Student: How does a binder cover a hydrophobic patch on a set of helices while accommodating the acidic and basic side chains around its rim? That is the problem posed by this Apea-like HEPN domain-containing protein.

The target sequence is: MAMRKGERSFYKSDYNLAIVQIQTALEVFITNFLERYYKLDENLIDEEIKKKLGCGYANVVNDHLLKTIDNLNLDNSNEIKNCVKKYMKDYYDMRNKIVHTGATYKKEDAIEFKEIVADIIRLITFSMKNTSDSDFSKEFNMYNIINKKIDINEIKNKYKKDTHESK

The starting 68-residue minibinder is: MSKEELKAEVVAEAAAYAKSRGFSEEEIEEIKENVEELLSNMDPENADEKGLNDILKAVKAVLFLLKQ

Predicted complex (target, then binder):
């Protein structure tokens, strides 16, 4: 009885596994996005990039991703930041709770987790497509496959309001 | 292994992963073309084994999210 690894993420008994896999996917995407940004737009060398991103993942998101979104002057930067902030507030800790406390999540939790992670990637890649004159944005064209047949305005509307008023 | 052989492996792995996720043959060919374009645009300095593996992970992440 061997379960196929790529298909188990959506079995009912594997919702925790799906959340862990989805968070890993997001971390890989964000790290790769930031490494390419620093390499191509700021012309940093690998050693400098490693120093900048050698912090904990929450700091990578809060200190580097959010700043990079601002630096790129992306369309919908407000919606991107709101989506990322909601993820960090409401969803980021779910993987840690699975690993460290044995938390058990339901199908609905895994769906919500997947949706907000996909929304982050969709908003970033859609906004990068709209800045197509940048060498950096052209290199990220492959990731725009996630936006095929998606109404991006529906996603943007979900995150128009900052649900957390911070300074 | 040459850089061109490593890139060919990344494309093949992405295609195999897409097939396992239930993408159609037409979708798989589009994915292969997009990955090839992505790899062709890589800075040669970053096209080492680590950089190519990182790209493969990112591609798999996007494909995973697409097919639920």

Tutor: Every structure and outcome here is computed, and none is measured. The binder's third helix lies against the target's I22, A25, Y143 and their neighbours, while its second helix covers the target's M142 and I145. Each round makes replacements in the best design so far, the template.

Student: Does F64Q improve complementarity at the interface?

Tutor: No, predicted binding worsens. F64, in the binder's third helix, rests against the target's Q21 and I22. With glutamine there is no reliable placement of the binder, perhaps because a polar amide cannot replace a broad nonpolar face.

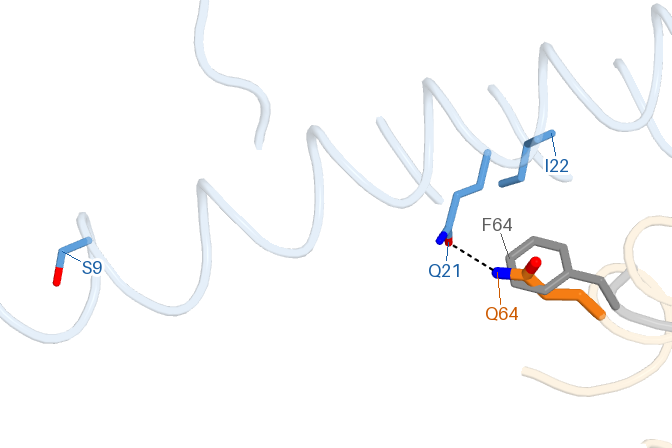
F64Q is shown with the old side chain in gray, the new one in orange, and target residues S9, Q21 and I22 in blue. These views use one predicted model apiece and draw its polar contacts as dashes; the text follows the consensus of the predictions, so the two can differ.

Student: If D54S were the only difference, would binding remain the same?

Tutor: No, it is predicted to increase greatly. D54, in the third helix, puts a negative charge near the target's E35. Serine removes that charge and hydrogen-bonds to the target's N32. The binder also shifts, bringing its M42 against the target's E139. Relief of repulsion probably contributes, and D54S enters the template.

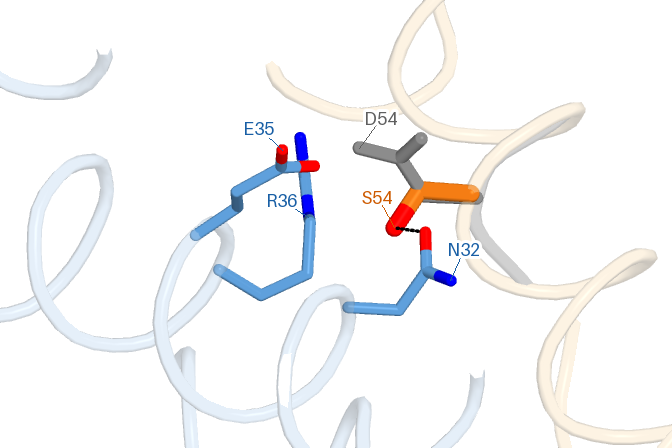
D54S is shown near target N32, E35 and R36, with the old binder laid onto the new pose.

Student: What consequence does N41W/M42N have?

Tutor: Predicted binding becomes much weaker. The binder's N41, ending the second helix, touches target K138, and its loop residue M42 touches target E139. The variant's position is uncertain. Either tryptophan's bulk or the loss of methionine's packing could be responsible.

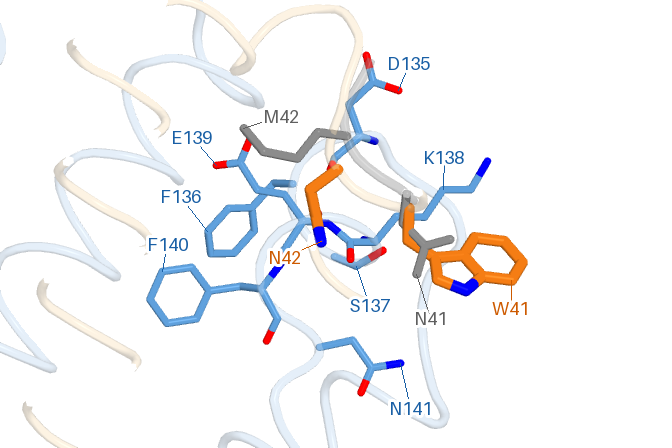
N41W/M42N is overlaid on the earlier pose, beside target residues D135 through N141.

Student: Is A61L likely to reinforce the interaction?

Tutor: No, it is predicted to undermine it severely. A61 in the third helix fits against target A25 and V28, and leucine yields no dependable complex. The helices seem to approach too closely for a bulky side chain.

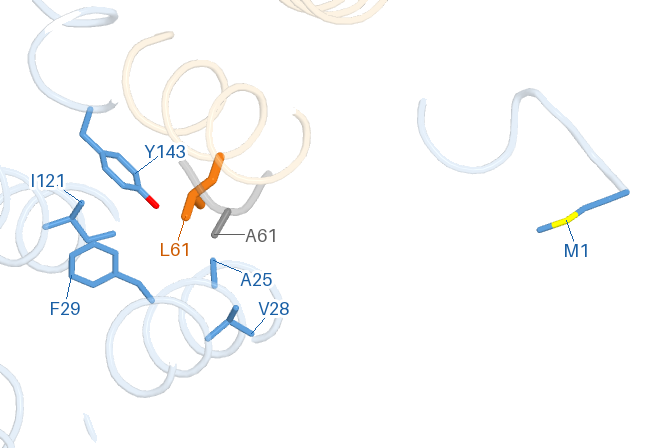
A61L is shown with target residues including A25, V28, F29 and Y143.

Student: Does K57Q/L65R improve the fit?

Tutor: No, modelled binding worsens greatly. In the third helix, K57 only grazes target V28 and N32, whereas L65 nestles among target I22, A25 and V117. No clear bound arrangement emerges. A charge in that nonpolar pocket is a plausible cause, but the replacements are not separated.

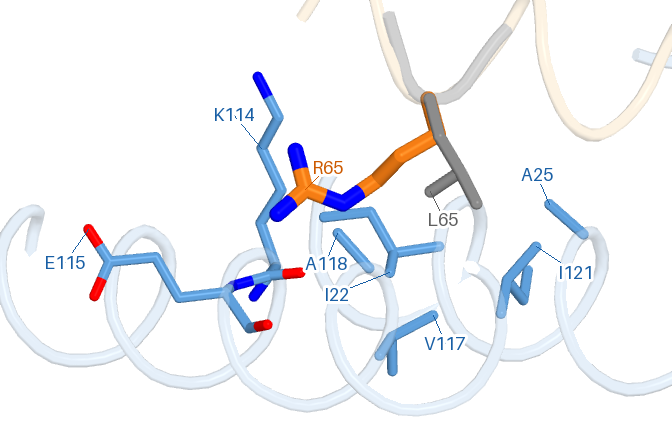
L65R is overlaid on the earlier pose, near target I22, A25, K114 and V117.

Student: With I55M alone, would binding stay the same?

Tutor: No, it is expected to fall sharply. I55 in the third helix packs against target F140, while methionine merely brushes target E139. A flexible, unbranched chain may fill this space less well.

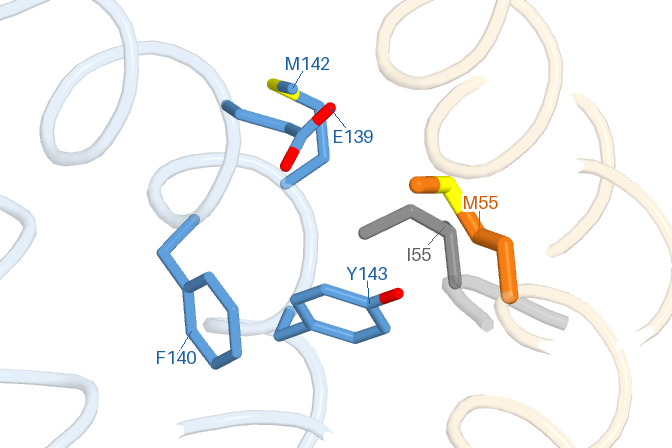
I55M is shown with target E139, F140, M142 and Y143.

Student: What does F64V/L65M do to binding?

Tutor: It becomes much weaker in the prediction. Valine keeps target A25 but loses the ring's contacts with Q21 and I22. Methionine keeps target I22 and V117, trading A25 for A118 and I121. Binder Q68 gains a hydrogen bond to target Q21, while binder S54 loses its bond to target N32. Neither replacement can be blamed alone.

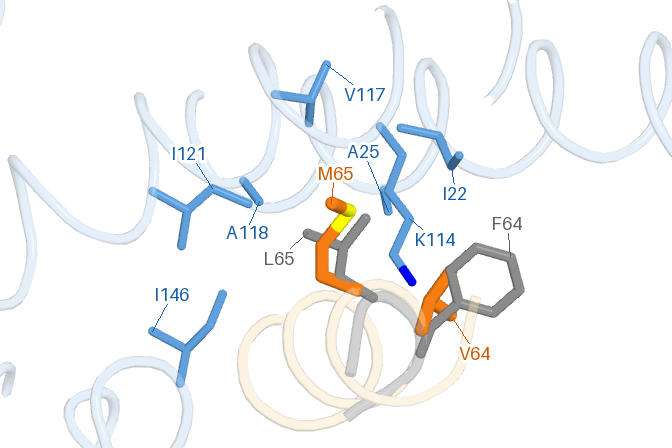
F64V/L65M is shown with target residues including I22, A25, V117 and I121.

Student: Is F64N likely to strengthen the interaction?

Tutor: No, a large loss is predicted. The template's ring spans target Q21, I22 and A25, and asparagine leaves the docking unresolved. Like glutamine, it is probably too small and polar for this surface.

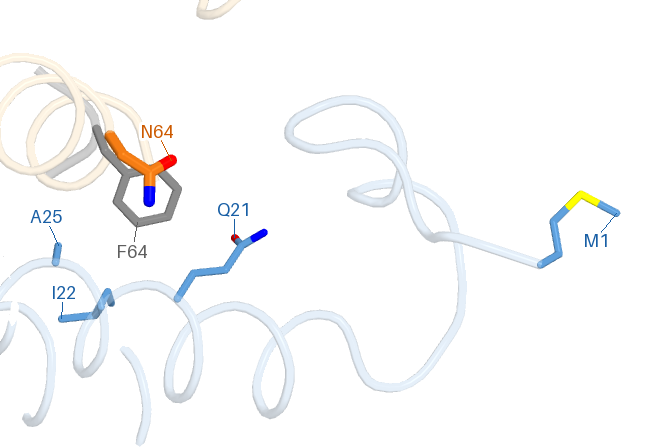
F64N is shown with target M1, Q21, I22 and A25.

Student: Does L38I/F64V improve complementarity?

Tutor: No, computed binding is far worse. L38 in the second helix touches target N141 and M142, but isoleucine keeps only M142. Valine again reaches only target A25. Binder V62 and L65 also lose target F29 and A25, respectively. Both β-branched replacements reach less surface, though their shares of the loss are unknown.

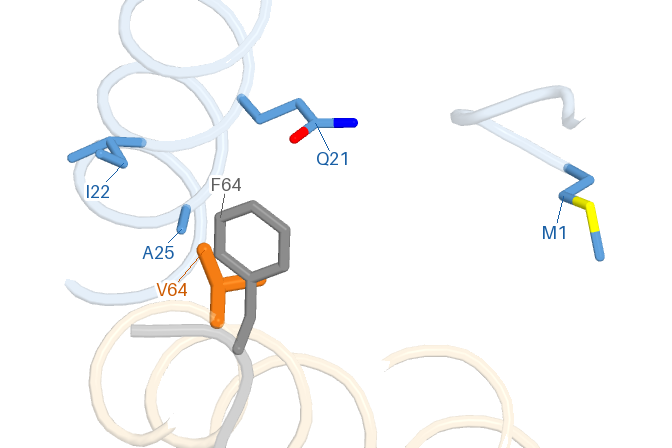
F64V is shown with target M1, Q21, I22 and A25.

Student: If F64M were the only change, would binding hold steady?

Tutor: No, it is predicted to drop steeply. Methionine retains target Q21 but not I22 or A25, and binder Q68 loses contact with target K114. Hydrophobicity alone appears insufficient, so the ring's flat, rigid shape probably matters.

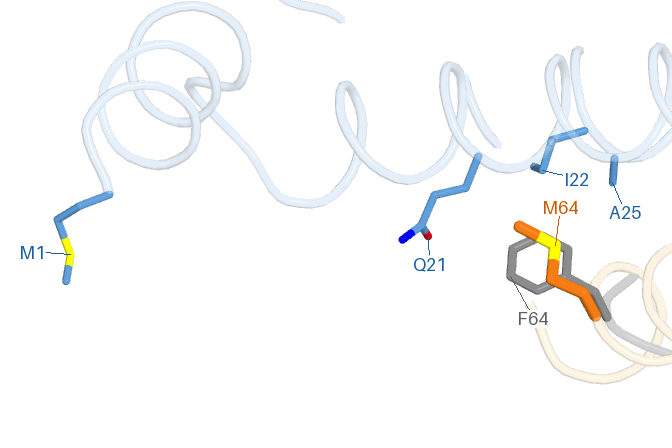
F64M is shown with target M1, Q21, I22 and A25.

Student: What follows from R21Y?

Tutor: Predicted binding becomes much weaker. R21, in the binder's first helix, has no persistent contact with the target, and the variant cannot be placed reliably. The contacts do not explain this result.

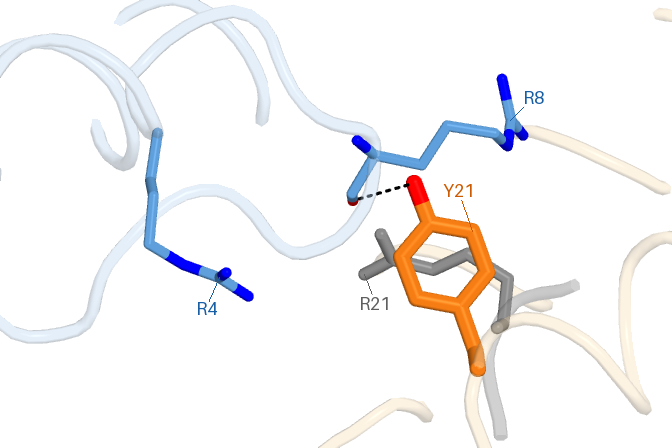
R21Y is shown with target R4 and R8.

Student: Is the interaction likely to be reinforced by L65W?

Tutor: No, it is expected to suffer badly. Leucine fits among target I22, A25 and V117, whereas tryptophan gives no convincing bound structure. Its indole is probably too large for the pocket.

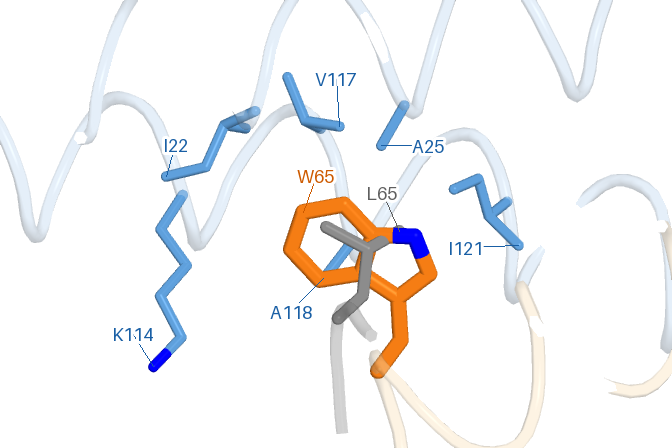
L65W is shown with target residues including I22, A25, V117 and I121.

Student: Does V59F make the surfaces more complementary?

Tutor: Yes, predicted binding improves greatly. V59 in the third helix touches target M142, and phenylalanine reaches Y143 too, apparently filling spare room. Binder E27 and I55 gain contacts with target I145 and M142, respectively, and binder D48 forms a salt bridge with target K39. Although binder F64 loses target I22 and binder Q68 loosens from target K114, V59F joins D54S in the template.

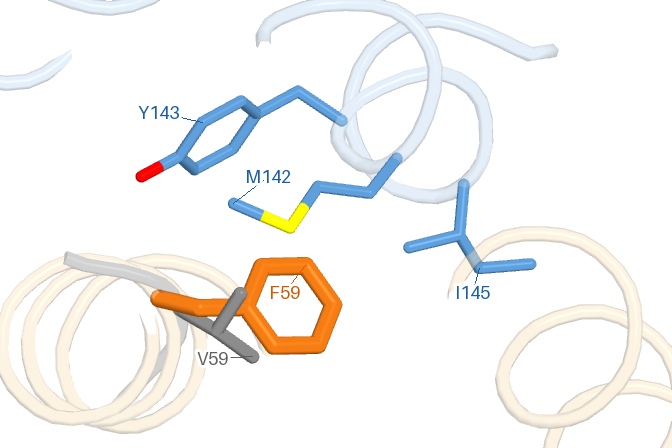
V59F is shown with target M142, Y143 and I145.

Student: If Q68V were the only difference from this template, would binding remain the same?

Tutor: Yes, it is predicted to stay about the same. The binder's terminal Q68 skims target K114. Valine packs against target F10, I22 and K114 and makes a backbone hydrogen bond to K114. Binder F59 gains target I145, while binder L65 loses target A25. The added contacts bring no clear advantage, so the template stays.

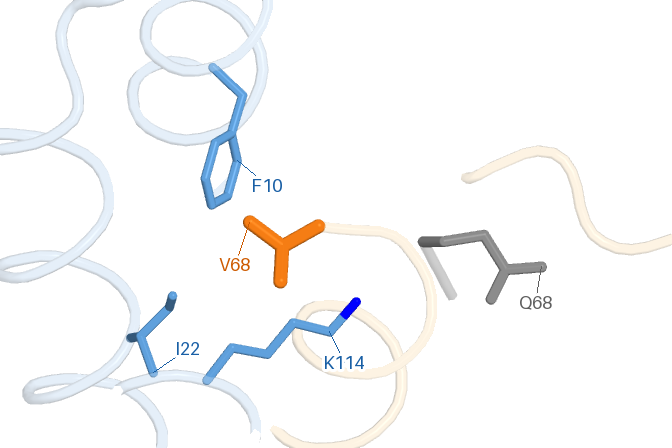
Q68V is shown near target F10, I22 and K114, with the old binder laid onto the new pose.

Student: What consequence does D43K/Q68V have?

Tutor: Modelled binding becomes stronger. The binder's loop residue D43 sits near the like-charged target D135, and lysine turns that into a salt bridge. V68 meets target I22 and K114, again with the backbone bond. Target I145 gains binder F59 and L66 but loses I31, while binder V62 and L65 lose target I121 and A25. Since Q68V alone changes little, the charge reversal probably drives the gain, though it may depend on the valine. Both enter the template.

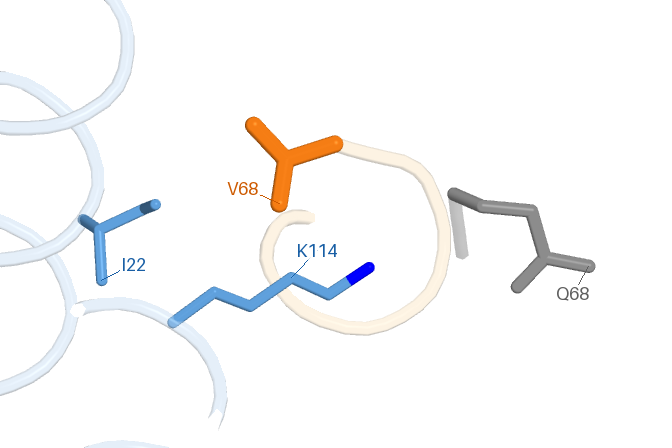
Q68V is shown near target I22 and K114, with the old binder laid onto the new pose.

Student: Is I55V likely to reinforce the interaction?

Tutor: No, it is predicted to weaken it. Valine still touches target R36 and M142, and binder I31 regains target I145, but the backbone hydrogen bond to target N32 disappears. Together with I55M, this suggests that isoleucine's length and branching both help seat the helix.

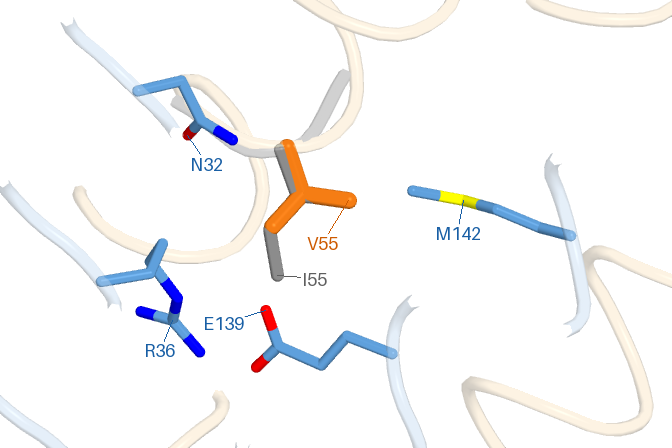
I55V is shown with target N32, R36, E139 and M142.

Student: Which design ranks best overall?

Tutor: The one carrying D43K/D54S/V59F/Q68V, which has a confidently modelled interface and is predicted to bind far better than the start.

Its sequence is: MSKEELKAEVVAEAAAYAKSRGFSEEEIEEIKENVEELLSNMKPENADEKGLNSILKAFKAVLFLLKV

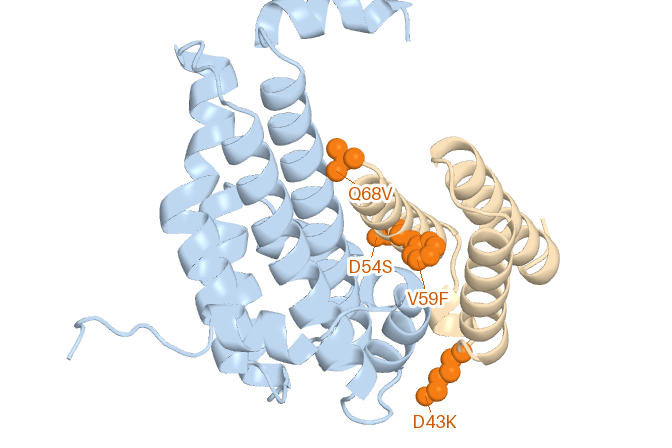
The whole final complex is shown with the target in pale blue, the binder in pale orange, and side chains that differ from the start as orange spheres.

Student: What does this target want from a binder?

Tutor: The predictions favor a third helix with closely sized nonpolar side chains: phenylalanine at 59 against target M142 and Y143, phenylalanine at 64 beside target Q21, isoleucine at 55, a small alanine at 61, and leucine at 65 between target I22 and V117. Valine at 68 is tolerated.

At the rim, they favor a neutral hydrogen-bonding serine at binder position 54 and, probably, lysine at 43 facing target D135. They disfavor acidic side chains beside target E35 or D135, extra bulk at binder positions 61 and 65, tyrosine in place of binder R21, and giving up the ring at 64.